A tyrosine on a beta strand, neighboured by valine, isoleucine and methionine side chains, marks the binding site on this T9SS type A sorting domain-containing protein from Chitinophagaceae. Every structure here is a prediction, and every statement about binding is inferred from those predictions without measurement.

Target: MLDHVLNYPNPFTTRTTFWFDHNRPGQELQVNISIYTVTGKLVKTLRSTIISPGTRSNEVEWNGRDEYGSKIGRGVYIYRLSVRTSDGQQAHKMEKLYIL

Starting 89-residue minibinder: DNYKEPRKVKDEDGNPIVVLSKKMVKKLIKSKKVPKWFKEMLELQMEELGESAKDFNVLAFLVAFLNEDLGVPVSPEDIDLDFLKSLIQ

Folding the sequences together gives this model.
């Protein structure tokens, strides 16, 4: 189960950290975060494999740059946070973030 | 009917996009063949673009659906519009 997905700070200027609650403490989690413009263009995909000792993770950070290293403009963006567990279960959550 | 068909075009930077009308996006949102996350992304996109938006680029979401949900490794340049049309009955 995947819950309470957010990024903080939000809005942000230089960087933000993605937070989520889960029910797999101590288990390896594959985290993918895909970030899109509101016009549907993929900006960045963040991929991380983590072991979260509790039920809340804050280990994935983003600096507001696209795949080419360019800082993207102010505004609203949409992201999909996906978590896949070691036993093959997967959950997604879609949220908005704001860049100043 | 008077619906525009999906269009595969390029943006001003030469990158491929796949453009749907708002009516076609609403059909995708109602389709039983489209996963919930894809529908939610489309809903968020429509919400943020506002009521005046007429055209919607869905290419990145479609690529993600094929690659990640269906396990079909496709590049954006190789997206099949017939597959997209099959999602919109």
């Amino acid at each position: 189960m995947l819950d309470h997905v957010l990024n903080y700070p939000n809005p942000f200027t230089t960087r933000t950290t993605f937070w989520f609650d889960h029910n797999r403490p101590g288990q390896e989690l594959q985290v993918n975060i895909s970030i899109y413009t509101v016009t549907g263009k993929l900006v960045k995909t963040l991929r991380s494999t983590i072991i979260s000792p509790g039920t809340r993770s804050n280990e994935v950070e983003w600096n507001g740059r696209d795949e080419y290293g360019s800082k993207i403009g102010r505004g609203v963006y949409i992201y999909r946070l996906s978590v896949r567990t070691s036993d093959g279960q997967q959950a997604h959550k879609m949220e908005k973030l704001y860049i100043l | 009917d008077n619906y525009k068909e999906p269009r595969k075009v390029k943006d001003e930077d030469g990158n491929p996009i796949v453009v749907l009308s708002k009516k076609m996006v609403k059909k995708l949102i109602k389709s039983k063949k489209v996963p919930k996350w894809f529908k939610e992304m489309l809903e968020l996109q429509m919400e943020e673009l506002g009521e005046s938006a007429k055209d919607f680029n869905v290419l990145a979401f479609l690529v993600a659906f094929l690659n990640e949900d269906l396990g079909v490794p496709v590049s954006p340049e190789d997206i099949d519009l017939d597959f997209l049309k099959s999602l919109i009955q």

The binder's second helix lays Trp37, Met41 and Leu44 over a patch centred on target Ile78 and Met94, while Ala60 and Phe61 on its third helix meet target Tyr36. Binder Glu48 and Glu68 form salt bridges with target Lys96 and Arg80, respectively. Each variant is compared with the template, the best design so far.

E48N+A60V+E68N ranks far lower than the starting design. The model cannot place this variant reliably. Neutral asparagines cannot reproduce the salt bridges to target Lys96 and Arg80, and valine adds bulk beside target Tyr36, but the three effects cannot be separated.

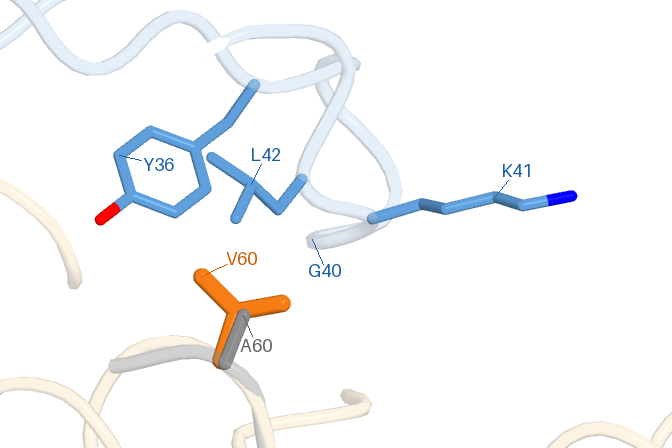
A60V overlaid on the earlier pose near target Tyr36, Gly40, Lys41 and Leu42, with the old side chain gray, the new one orange and target residues blue. Each close-up shows one of several predicted models, with close polar atoms joined by dashes; only those that persist from model to model count as bonds in the text.

L44H+F61Q underperforms heavily in silico, with no dependable binding position. In the template, Leu44 covers target Ile78, Met94 and Lys96, and Phe61 rests against target Tyr36. Both replacements are more polar, so they plausibly suit these nonpolar contacts less well.

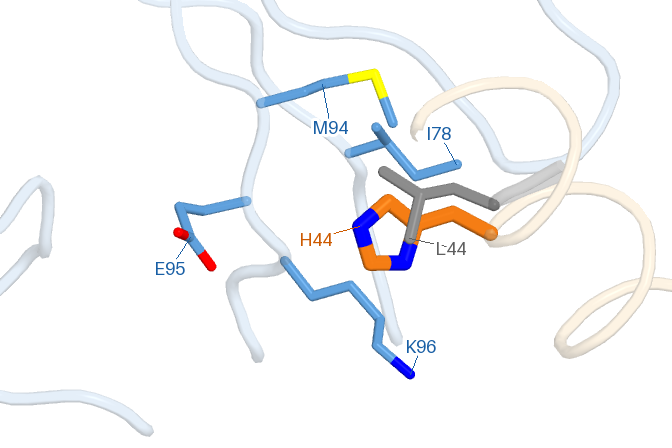
L44H beside target Ile78, Met94, Glu95 and Lys96.

With Q45I+F61K, the modelled interface deteriorates sharply, and the binder's placement becomes uncertain. Isoleucine cannot make the hydrogen bonds that Gln45 forms with the backbone of target Val38 and Thr39. Lysine replaces a ring with a charge beside target Tyr36, and either swap could be responsible.

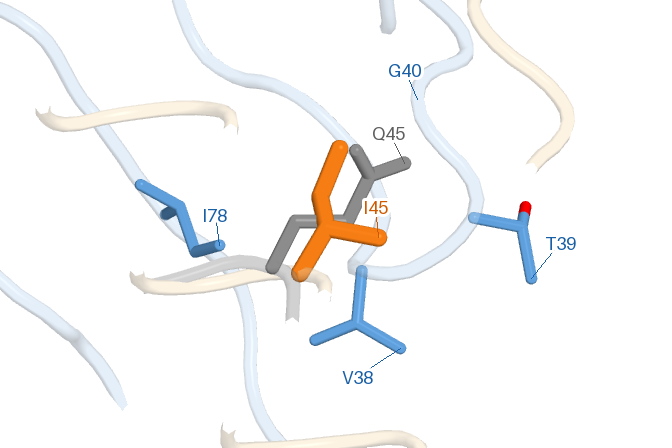
The Q45I swap, overlaid on the earlier pose, with target Val38, Thr39, Gly40 and Ile78.

M41R is much less likely to bind, by the model, which finds no convincing arrangement for the pair. Binder Met41 sits centrally against target Tyr36, Ile78 and Met94. Arginine would probably bury a positive charge in this hydrophobic patch, close to target Arg80.

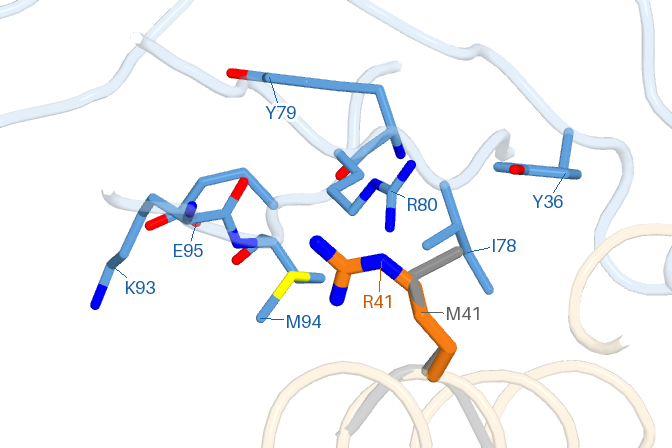
M41R superimposed on the earlier pose, among target residues including Tyr36, Ile78, Arg80 and Met94.

E48D ranks far lower. Aspartate keeps the salt bridge to target Lys96 and the contact with Val38, but loses glutamate's packing against Val76 and Lys96. A new bridge from binder Asp69 to target Arg80 does not compensate. The extra methylene of glutamate appears to matter, since the charge is unchanged.

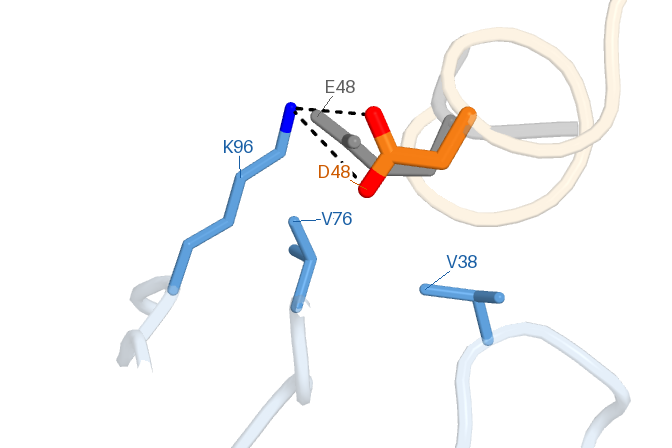
E48D with target Val38, Val76 and Lys96.

Under L49T+E68M, the modelled interface deteriorates severely and no trustworthy complex emerges. Threonine offers less hydrophobic surface to target Val38 than leucine does, and methionine cannot pair with the charge of target Arg80. Their individual costs are unknown.

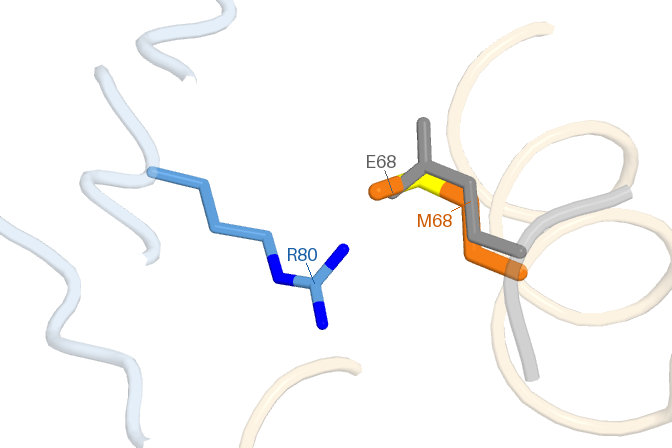
E68M next to target Arg80.

F61L+D69F underperforms by a wide margin in silico, and its docking is unresolved. Leucine stays hydrophobic but gives up the ring facing target Tyr36. Binder Asp69 only grazes target Arg80, yet phenylalanine there removes a potentially favorable negative charge, so the loss cannot be assigned to position 61 alone.

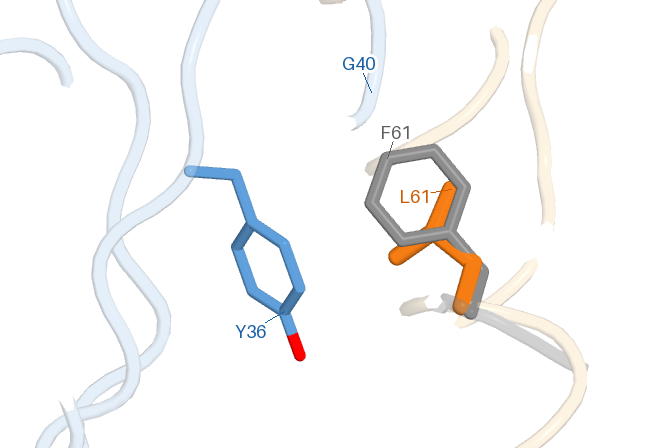
F61L laid over the earlier pose, near target Tyr36 and Gly40.

The model rates E48P+D69S far less likely to bind and cannot settle on its position. Proline eliminates the salt bridge to target Lys96 and may distort the second helix. Serine removes another acid, near target Arg80. The starting design remains the template.

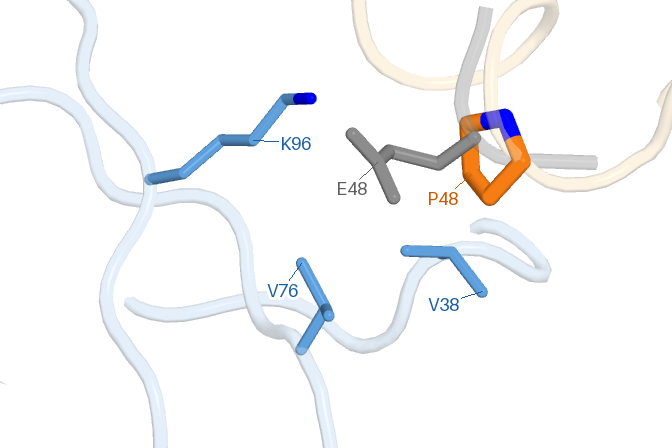
The E48P swap beside target Val38, Val76 and Lys96.

N15E+L44M outperforms the template in silico and takes its place. Met44 retains leucine's contacts with target Ile78, Met94 and Lys96 and also reaches Glu95, suggesting that a longer, flexible side chain fits well along this strand. Binder Asn15 only brushes target Lys41, and Glu15 makes no persistent contact. Methionine offers the more visible explanation, but the pairing leaves the credit unresolved.

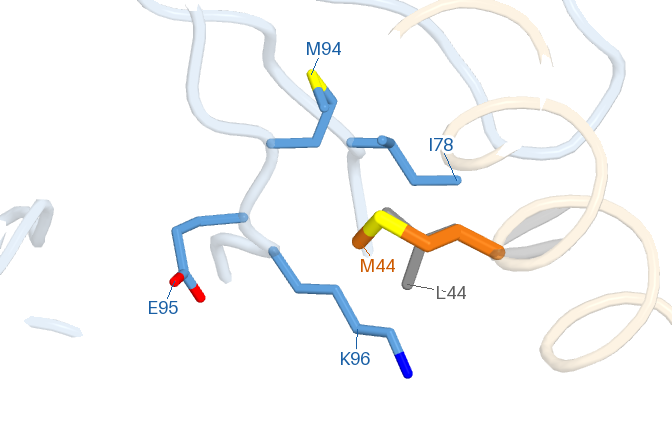
L44M against target Ile78, Met94, Glu95 and Lys96.

F61Y ranks higher and is carried forward. Tyrosine lies against target Tyr36 just as phenylalanine does, while binder Gln45 loses its hydrogen bond to the backbone of target Val38. The added hydroxyl may suit a partly exposed position, although the contacts do not explain the gain.

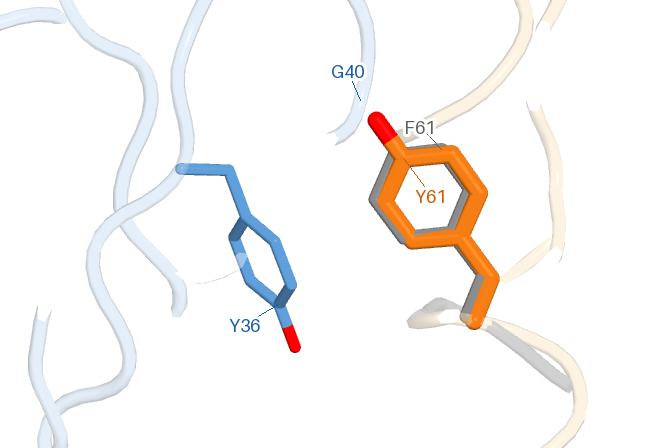
F61Y with target Tyr36 and Gly40.

P16T+K36E+D78N is more likely to bind, by the model, and becomes the template. None of these binder positions touches the target consistently, before or after. Elsewhere, binder Gln45 loses its hydrogen bond to the backbone of target Thr39, and binder Glu47 loses a salt bridge to target Lys96. Any benefit is presumably indirect, perhaps through the binder's fold or charge distribution.

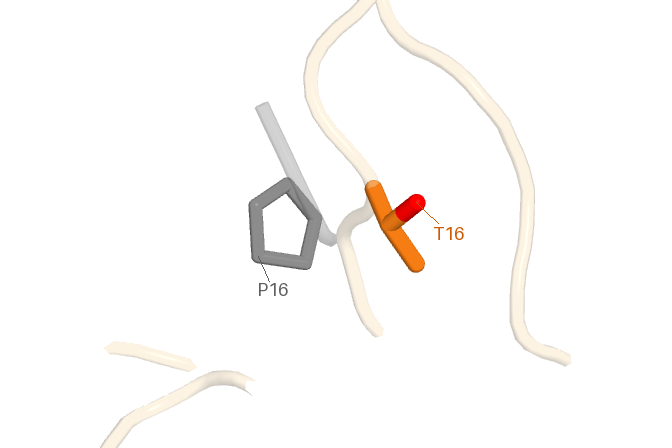
P16T, with no target residue close enough to be drawn.

A60M ranks lower than this template. Methionine keeps alanine's contact with target Tyr36 and extends to Leu42, while binder Glu48 gains contact with target Val76. The added contacts bring no advantage, possibly because a small residue lets the third helix sit more comfortably against the target.

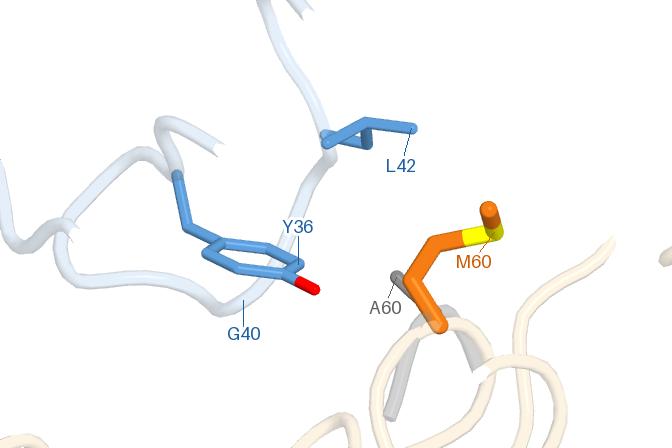
A60M near target Tyr36, Gly40 and Leu42.

Y61F underperforms markedly in silico. The ring still meets target Tyr36, and binder Gln45, Glu47 and Glu48 pick up contacts with the target's Val38 backbone, Lys96 and Val76, respectively. The contacts again fail to explain the result, but this reversal supports the preference for tyrosine in a second sequence background.

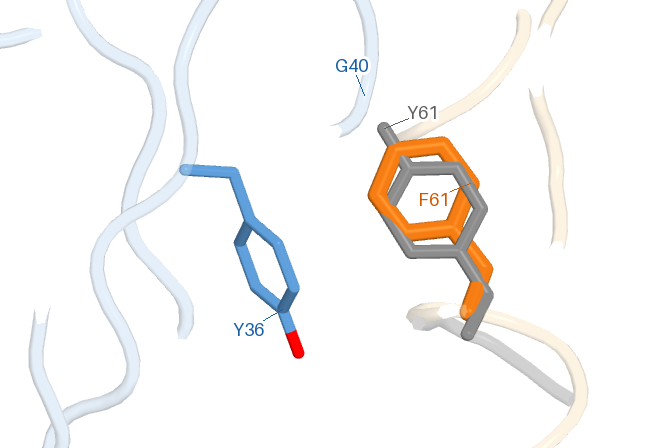
The Y61F swap beside target Tyr36 and Gly40.

M41W+E48R+A64E is far less likely to bind, by the model, and has no well-defined placement. Tryptophan may crowd the space methionine fills among target Tyr36, Ile78 and Met94, while arginine sets a like charge against target Lys96. Glutamate adds size and charge where Ala64 lightly touches target Tyr36 and Arg80. Any of these could contribute.

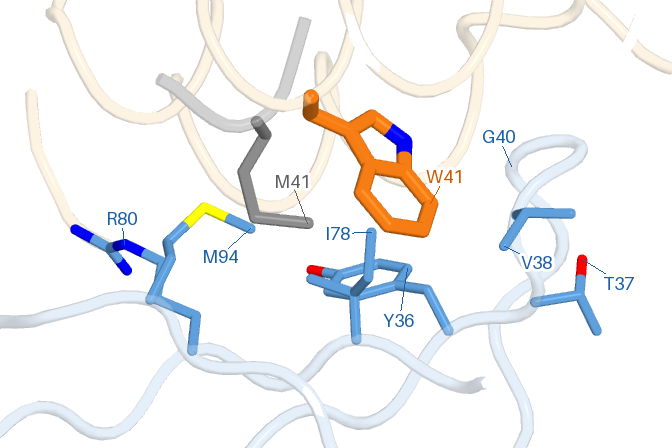
M41W among target residues including Tyr36, Ile78, Arg80 and Met94.

With Q45E, the modelled interface deteriorates greatly. In the template, Gln45 only skims target Val38, Thr39, Gly40 and Ile78. Glutamate instead forms a salt bridge with target Lys96, and the binder adopts a different pose. A charge may be poorly tolerated in the original location, near backbone carbonyls and nonpolar side chains.

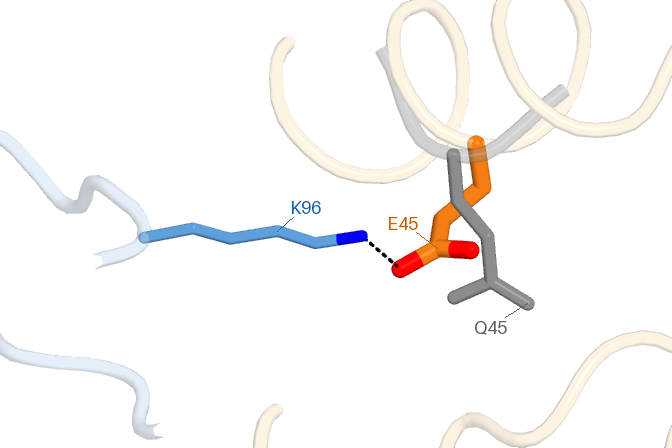
Q45E with target Lys96, the old binder superimposed on the new pose.

W37Y+M41F ranks much lower. Tyr37 retains tryptophan's contacts with target Arg80, His92 and Met94, and Phe41 retains methionine's with target Tyr36, Ile78 and Met94. Binder Gln45, Glu47 and Glu48 even gain contacts, so lost partners cannot account for the drop. A smaller ring at 37 or a stiffer side chain at 41 may fit less closely.

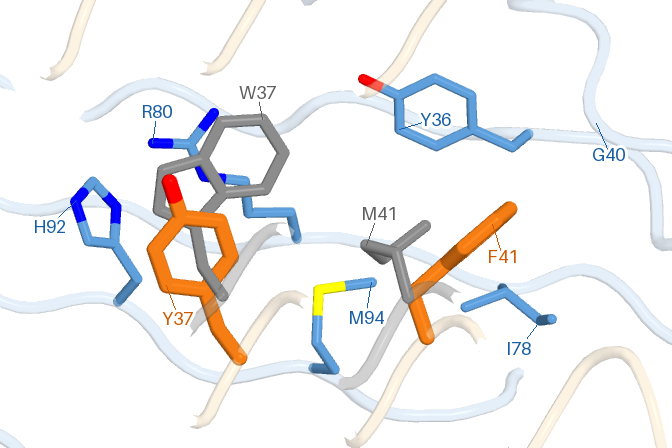
W37Y+M41F with target Tyr36, Gly40, Ile78, Arg80, His92 and Met94.

M44L+A60P+Y61I underperforms substantially in silico. Leu44 reaches the same target residues as methionine, Pro60 and Ile61 still meet target Tyr36, and Pro60 adds Gly40. Binder Glu40 gains a salt bridge to target Lys93 and a hydrogen bond to the Met94 backbone, and binder Gln45 bonds to the target's Val38 backbone, but binder Asp11 loses its bridge to target Lys41. Helix strain from proline and loss of the aromatic ring are both plausible causes.

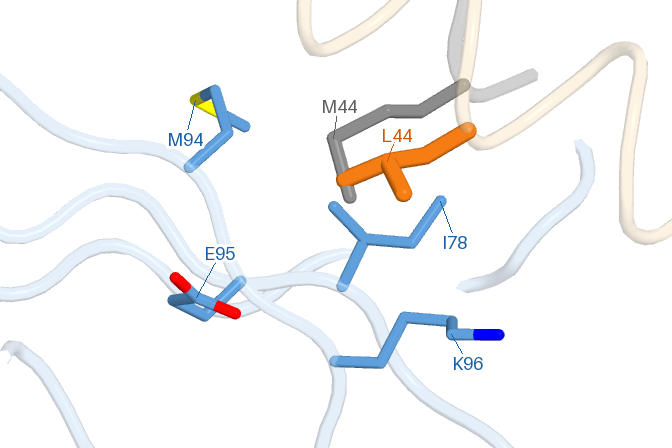
M44L beside target Ile78, Met94, Glu95 and Lys96.

The best design overall carries N15E+P16T+K36E+L44M+F61Y+D78N. It ranks far higher than the starting design, and its interface is predicted with confidence.

Final design: DNYKEPRKVKDEDGETIVVLSKKMVKKLIKSKKVPEWFKEMLEMQMEELGESAKDFNVLAYLVAFLNEDLGVPVSPENIDLDFLKSLIQ

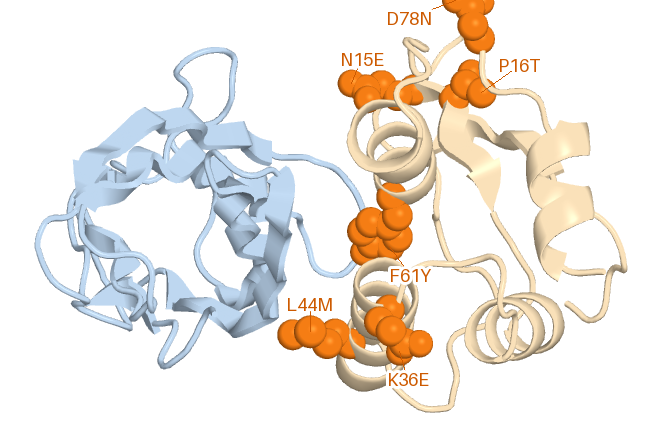
The whole final complex, with the target pale blue, the binder pale orange and side chains that differ from the start shown as orange spheres.

For this target, the predictions favor hydrophobic cover over Tyr36, Ile78 and Met94. Flexible methionines at binder positions 41 and 44 supply it, with Trp37 spanning target Arg80, His92 and Met94, and Leu49 meeting target Val38. Beside target Tyr36, the model prefers a small residue at binder position 60 and tyrosine at 61, the best-supported gain from a single swap.

Around this core, the favored design pairs acids with the target's basic residues: Glu48 with Lys96, Glu68 with Arg80, and Asp11 and Asp13 with Lys41. Position 48 appears to need glutamate's length as well as its charge, while position 45 does better with neutral glutamine. The predictions argue against arginine at binder position 41, glutamate at 45, aspartate at 48 and methionine at 60. Helical prolines and polar replacements in the core also look unfavorable, though they appear only in combined swaps. Additional contacts alone are a poor guide, since several lower-ranking variants gain them.